The target, a HicB family protein from Peribacillus deserti: MGGEQMPFYQFYALVEPREDAFFVKFPDIKSCFAEGKTRTEAVTLAEDTLGAYLSFCEDERTEIPEPSSESDIEVIQGTSLVQVQVNTDQYKGRTP

The starting design, an 83-residue minibinder: PKRIRKEFTARESDGKAHVIIFAIRKDEHFRENIEKILENFEDAALDYVEDNLEDPEAAEELKERIIETFKELLEEIKEERNN

Modelled complex:
């Protein structure tokens, strides 16, 4: 299993419109959240939380959830699904 | 950058580690509904702790940090709104 850790990950995110914002969450990663005024901004913030989460998992050797396929994710009317890709190399040594 | 990003970490007695991360843009346009946004993030973070941490001491400590952090953040934003 030691050769399976990679710096590149892809997870689907759900983008939920709010009154004046977009909320983003990950069906497979229940502890990452973001919200931004525009769709693009919200997804960018979500990428940041995902990258930090995955970098934490790599550093602590915590199990990383298997990404769900598009067909396994329930998309409620009014929300959209976006595939988010991150490279955890950019998060090594970074702190909040 | 004009964003709010918070990261909460905990390690249980068996060595299992957890992280909770949220981020939002801190724009003047968000101030009117920011209280609800923060409340929703706080609720989500507390639910994660309840559902995923088995060590009650670690869970209580993390919940306390989450509650305090969101309280302080809300106070900061209210202070900025009045300026």
């Amino acid at each position: 299993m030691g050769g399976e850790q990679m710096p590149f990950y892809q997870f689907y995110a759900l983008v939920e419109p709010r009154e004046d914002a977009f909320f983003v969450k990950f069906p497979d990663i229940k502890s990452c959240f973001a919200e931004g005024k525009t769709r693009t901004e919200a997804v960018t913030l979500a990428e940041d939380t995902l990258g930090a989460y995955l970098s934490f998992c790599e550093d602590e050797r915590t199990e990383i959830p298997e990404p769900s396929s598009e067909s396994d994710i329930e998309v409620i009317q009014g929300t959209s699904l976006v595939q988010v890709q991150v490279n955890t190399d950019q998060y090594k040594g970074r702190t909040p | 950058p004009k964003r709010i990003r918070k990261e909460f970490t905990a390690r249980e007695s068996d060595g299992k580690a957890h992280v909770i991360i949220f981020a939002i843009r801190k724009d003047e346009h968000f101030r009117e509904n920011i209280e609800k946004i923060l409340e929703n993030f706080e609720d989500a973070a507390l639910d994660y702790v309840e559902d995923n941490l088995e060590d009650p001491e670690a869970a209580e400590e993390l919940k306390e940090r989450i509650i305090e952090t969101f309280k302080e953040l809300l106070e900061e934003i209210k202070e900025e709104r009045n300026n």

The binder's second strand pairs with the target's backbone at S31, F33 and E35. Both binder strands meet a helical face bearing target L45, T49, A52, Y53 and F56, along with acidic E41, D48 and E60. The binder's first helix covers target F23 and F33.

All structures and outcomes here are computed predictions, and none comes from an experiment. Each step makes substitutions in the incumbent, the best binder so far, and is judged against it.

## Step 1: F22Y

Binder F22, in the second strand, rests against target F33. What happens when F22Y adds a hydroxyl to its ring?

The variant is predicted to bind far more weakly and is dropped. It has no reliable placement on the target, so its contacts cannot be read. The site may lack room or a partner for the hydroxyl.

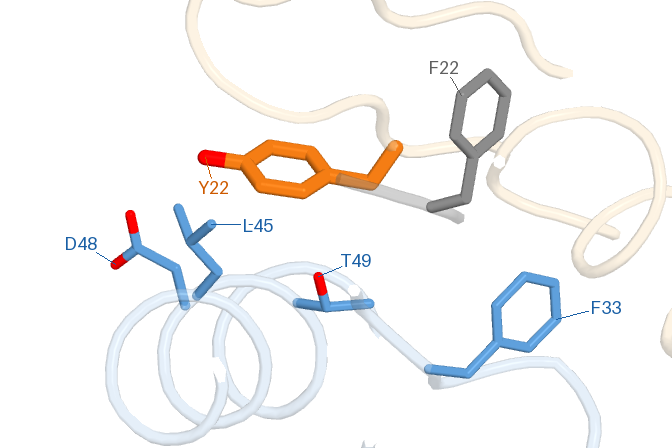
F22Y near target F33, L45, D48 and T49, with the old side chain gray, the new one orange and target residues blue. Dashes in these pictures mark polar contacts in a single prediction; the description keeps to bonds found in a majority of the models.

## Step 2: A23S+H29R+I37L

Binder A23 pairs with the backbone of target F33 and E35 and touches L45. In the binder's helix, H29 meets target K37 and I37 meets target E35. How does A23S+H29R+I37L fare?

Predicted binding is about the same, and the incumbent stays. S23 keeps the pairing but loses target L45, R29 has no lasting contact, and L37 still touches target E35. The lost contacts may be minor, or the effects may cancel.

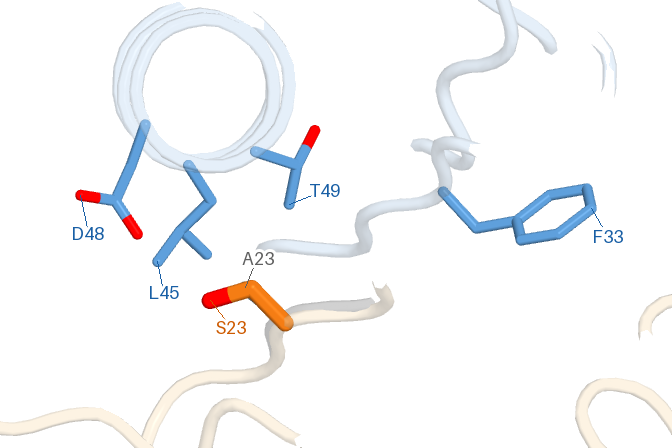
A23S with target F33, L45, D48 and T49.

## Step 3: R5M

Binder R5, in the first strand, forms a salt bridge with target D48. What follows when R5M removes the charge?

The substitution is computed to be favorable and is carried forward. M5 still lies against target D48 and also reaches T95, while binder I20 gains contact with target F33. Nonpolar packing seems to be worth more here than the salt bridge.

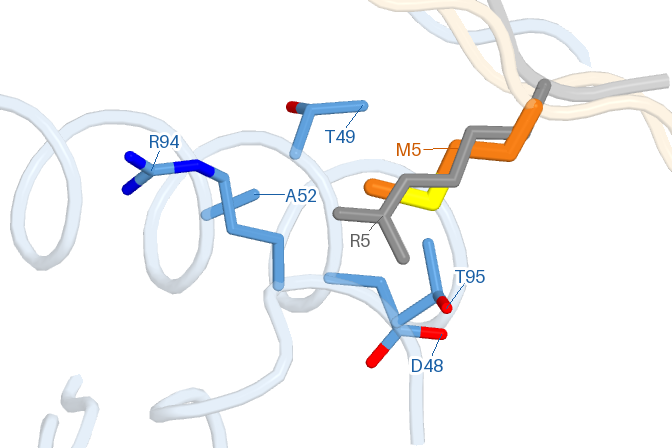
R5M with target D48, T49, A52, R94 and T95.

## Step 4: A17S+N33Q+I37M

Binder A17, in the second strand, touches target F56. From the helix, N33 grazes target D20 and I37 contacts target E35. What does A17S+N33Q+I37M do?

This design is predicted to bind more weakly and is set aside. S17 and M37 keep their partners, Q33 settles against target D20, and binder F30 gains target A21 and K37. These contacts do not explain the loss. A hydroxyl beside target F56 may be costly, but no substitution is isolated.

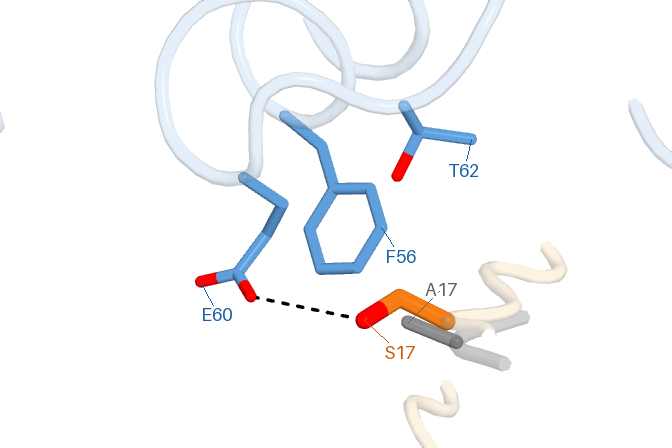
A17S with target F56, E60 and T62.

## Step 5: E7R+F22Y+Y48F

Binder E7, in the first strand, forms a salt bridge with target R94. Binder F22 touches target F33, and helix residue Y48 lies against target K30 and S31. What comes of E7R+F22Y+Y48F?

The combination is computed to be strongly unfavorable and is discarded. No dependable arrangement of the complex emerges. F22Y alone has the same effect, so little can be learned about the other substitutions.

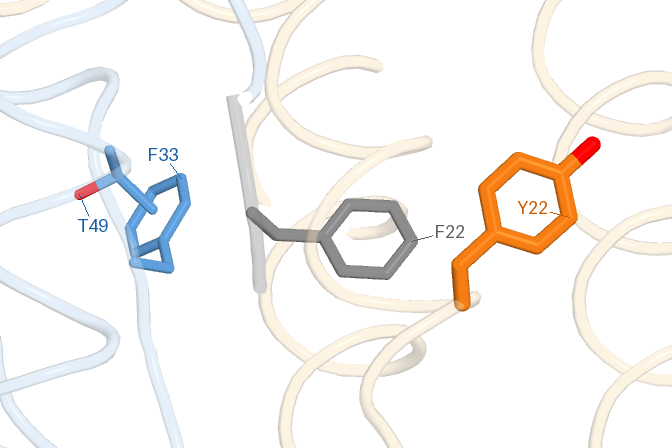
F22Y near target F33 and T49, with the variant superimposed on the earlier design's pose.

## Step 6: F22A

What if F22A removes the binder ring that contacts target F33?

Much weaker binding is predicted, and F22 stays. Again the binder cannot be placed with confidence. Since both tyrosine and alanine fare badly, the position probably needs a large, wholly nonpolar side chain, whether for the interface or for the binder's own fold.

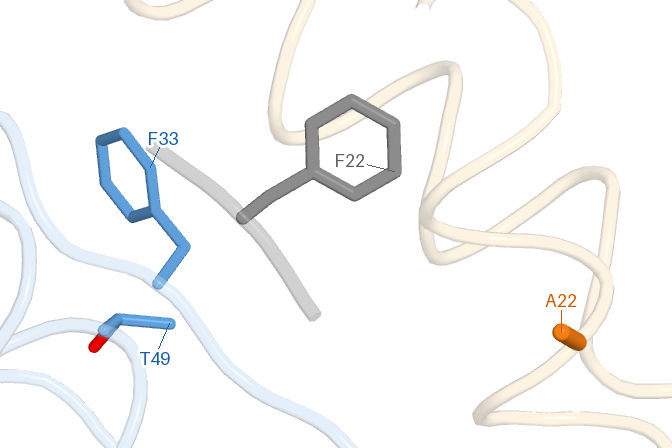
F22A near target F33 and T49, with the variant superimposed on the earlier design's pose.

## Step 7: N40R

Binder N40, in the first helix, makes no consistent contact with the target. Does N40R matter?

The variant is predicted to bind far more tightly and becomes the incumbent. R40 forms salt bridges with target E19 and E35 and lies against R18 and F23. Its length and charge probably let it engage acids that asparagine cannot, outweighing repulsion from target R18.

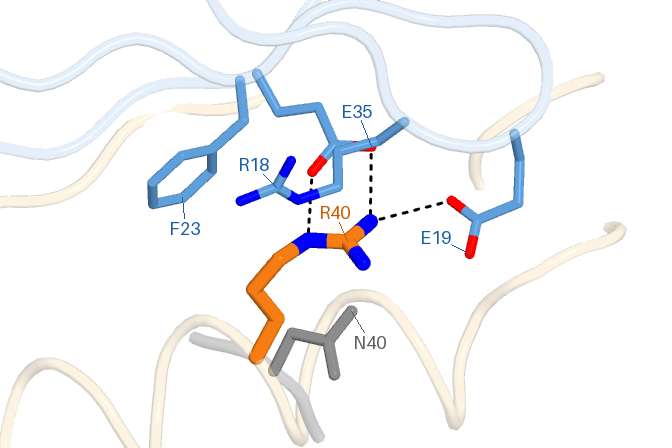
N40R with target R18, E19, F23 and E35.

## Step 8: E7R+I21T+R25K

Binder E7 now only brushes target A52 and T95. In the second strand, I21 nestles against target T49, A52 and Y53, and R25 contacts target E41 with a salt bridge. How does E7R+I21T+R25K compare?

It is computed to be highly unfavorable and is not kept. R7 moves onto target F56, while binder A17 loses F56 and binder R11 loses its bridge to target E60. K25 retains its salt bridge. T21 keeps the strand pairing, touches target Y53 and hydrogen-bonds to T49, but loses A52. Either polarity at this largely nonpolar patch or disruption around target F56 could be responsible.

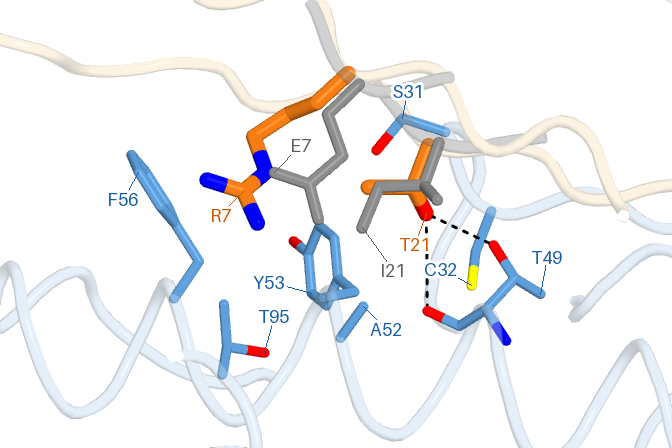
I21T and E7R with target S31, T49, A52, Y53, F56 and T95.

## Step 9: I24V

Binder I24, in the second strand, touches target E35. What is the effect of trimming a methyl group with I24V?

Tighter binding is predicted, so V24 joins the incumbent. It still touches target E35, leaving the gain unexplained by contacts. Valine may simply fit more comfortably while keeping the branched shape that suits a strand.

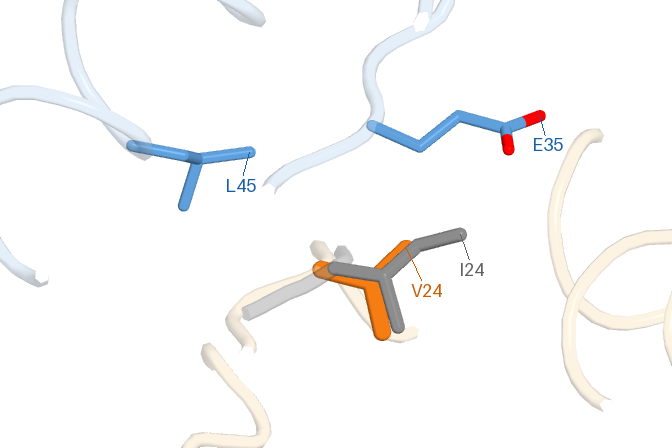
I24V with target E35 and L45.

## Step 10: A17K

Binder A17 sits against target F56. How does the long, charged side chain of A17K fare?

The substitution is computed to be roughly neutral, and A17 remains. K17 forms a salt bridge with target E60 but gives up F56, apparently an even trade.

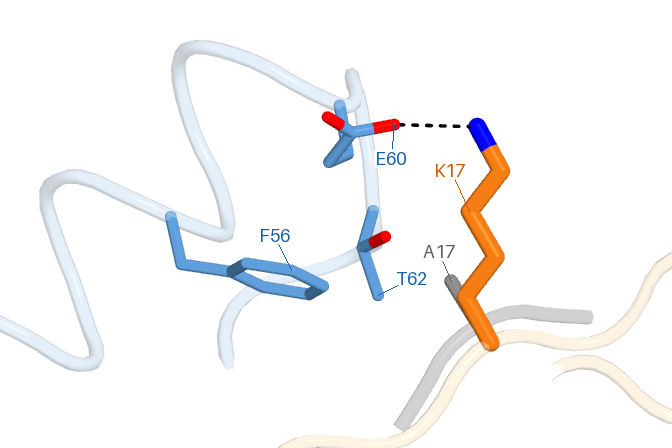
A17K with target F56, E60 and T62.

## Step 11: A23G+R25P+R40Y

Binder A23 touches target L45, and binder R25 bridges to target E41. Binder R40 bridges to target E35 while contacting R18 and F23. What results from A23G+R25P+R40Y?

The variant is predicted to bind much more weakly, and the incumbent stands. G23 keeps its backbone pairing but loses target L45. P25 touches target G36, E41 and L45 without a salt bridge, and Y40 retains only target R18. Losing R40 probably hurts, given step 7, though glycine and proline also tend to destabilize strands.

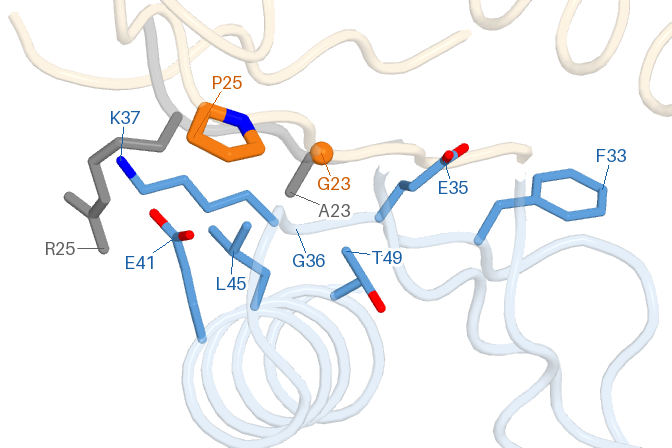
A23G and R25P with target F33, E35, G36, E41 and L45.

## Step 12: I21V

Binder I21 pairs with the backbone of target S31 and F33, and its side chain meets T49, A52 and Y53. What does I21V change?

Predicted binding hardly moves, so I21 is retained. V21 preserves all these contacts, suggesting that a smaller branched, nonpolar side chain suffices.

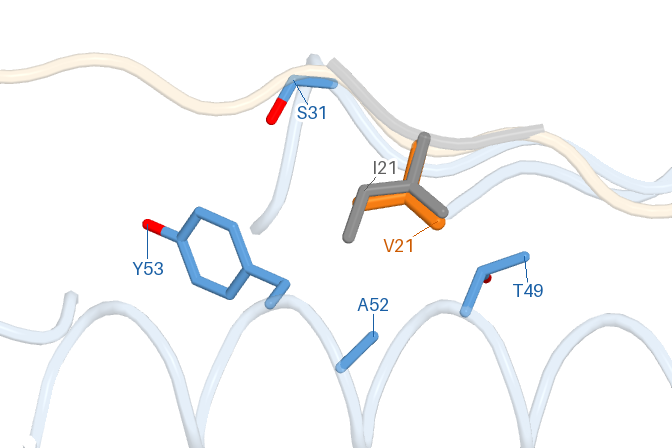
I21V with target S31, T49, A52 and Y53.

## Step 13: R25Q+A44V+Y48Q

Binder R25 forms a salt bridge with target E41. In the binder's helix, A44 touches target F33, and Y48 touches target K30 and S31. Where does R25Q+A44V+Y48Q lead?

The set is computed to be favorable, and all three substitutions are carried forward. Q25 still touches target E41 and now hydrogen-bonds to the backbone of E35 and K37. V44 stays on target F33, while Q48 keeps only K30. Binder D27 no longer sits near the like charge of target E41, though binder V19 loses a hydrogen bond to target S31 and binder H29 loses target K37. Extended strand pairing or fuller packing on F33 may help, but their contributions cannot be separated.

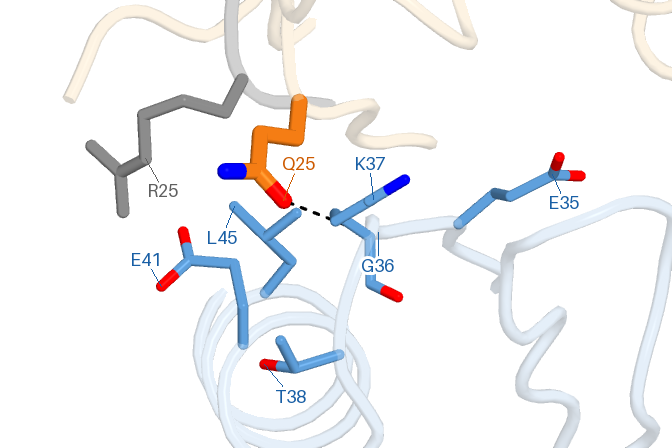
R25Q with target E35, G36, K37, T38, E41 and L45.

## Step 14: K36D

Binder K36, in the first helix, has no stable target partner. What does reversing its charge with K36D do?

Computed binding is essentially unchanged, and K36 stays. D36 also lacks a partner, which probably explains the indifference. Elsewhere, binder F30 gains target A21, G36 and K37, while binder V24 and H29 lose target E35 and D20, respectively.

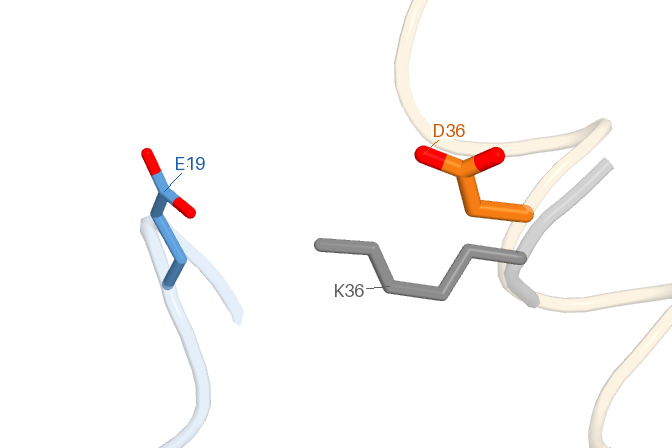
K36D with target E19.

## Step 15: V19M

Binder V19, in the second strand, lies against target Y53 and F56. How does the longer side chain of V19M perform?

This variant is predicted to bind more weakly and is dropped. M19 keeps both aromatic partners and regains the hydrogen bond to target S31. Nearby binder I21, however, loses target A52 and Y53 while gaining C32. Methionine may crowd it out of position.

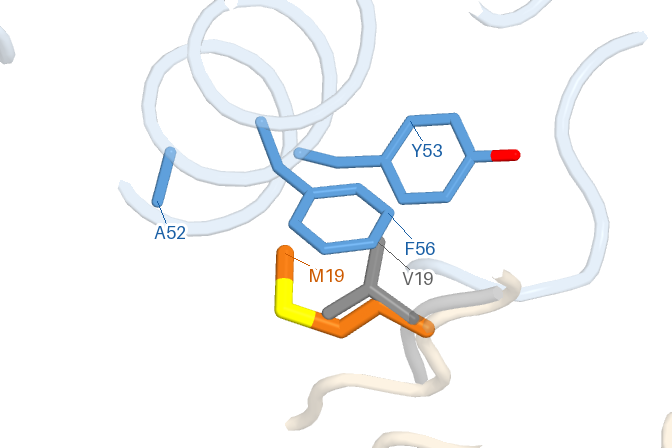
V19M with target A52, Y53 and F56.

## Step 16: I21V

Binder I21 still meets target T49, A52 and Y53. How does I21V behave with R25Q+A44V+Y48Q in place?

It is again computed to be about neutral, and the incumbent holds. V21 keeps the strand pairing but loses target A52, and binder M5 loses target T49 and T95. These particular contacts appear to be dispensable.

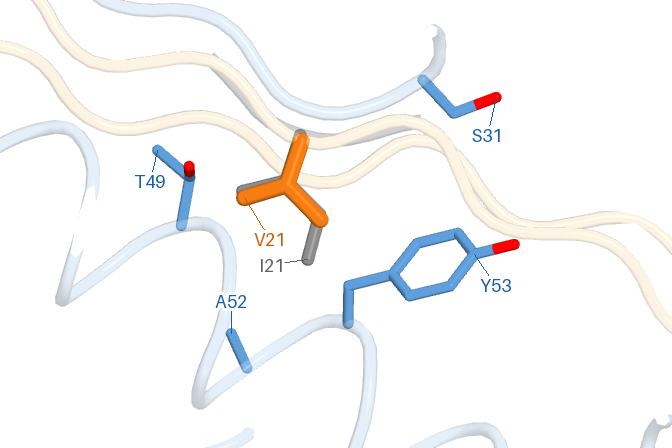
I21V beside target S31, T49, A52 and Y53.

## What the predictions favor

The best design carries R5M+I24V+R25Q+N40R+A44V+Y48Q. It is predicted to bind far more tightly than the start, with a confidently modelled interface.

Its sequence: PKRIMKEFTARESDGKAHVIIFAVQKDEHFRENIEKILERFEDVALDQVEDNLEDPEAAEELKERIIETFKELLEEIKEERNN

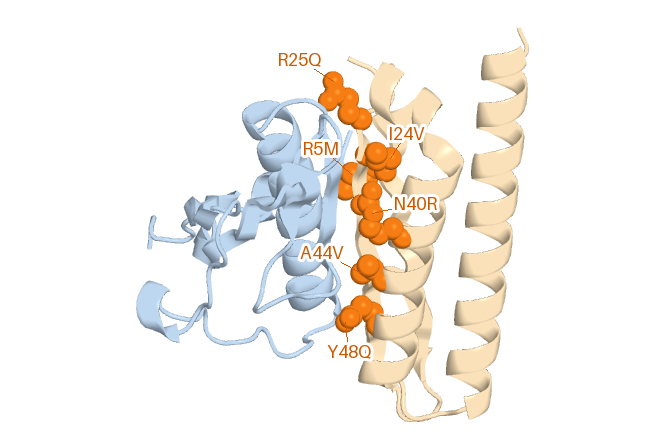
The final complex, with the target pale blue, the binder pale orange and side chains that differ from the start as orange spheres.

The predictions favor a binder strand that pairs with target S31, F33 and E35 through positions 21, 23 and 25. Along it they prefer valine at 19 against target Y53 and F56, isoleucine or valine at 21, phenylalanine at 22 and valine at 24. On the first strand, methionine is preferred to arginine at 5, while binder R3, E7 and R11 form salt bridges with target D48, R94 and E60, respectively.

In the helix, binder F41 covers target F23 and F33, and arginine at 40, within reach of target E35, gives the largest predicted gain of any step. Glutamines at 25 and 48 with valine at 44 are favored as a group.

The predictions argue against tyrosine or alanine at 22 and methionine at 19. Serine at 17, threonine at 21, arginine at 7, glycine at 23, proline at 25 and tyrosine at 40 are also suspect, although each appears only alongside other substitutions. An added salt bridge or hydrogen bond does not by itself improve predicted binding, particularly when nonpolar packing is lost in exchange.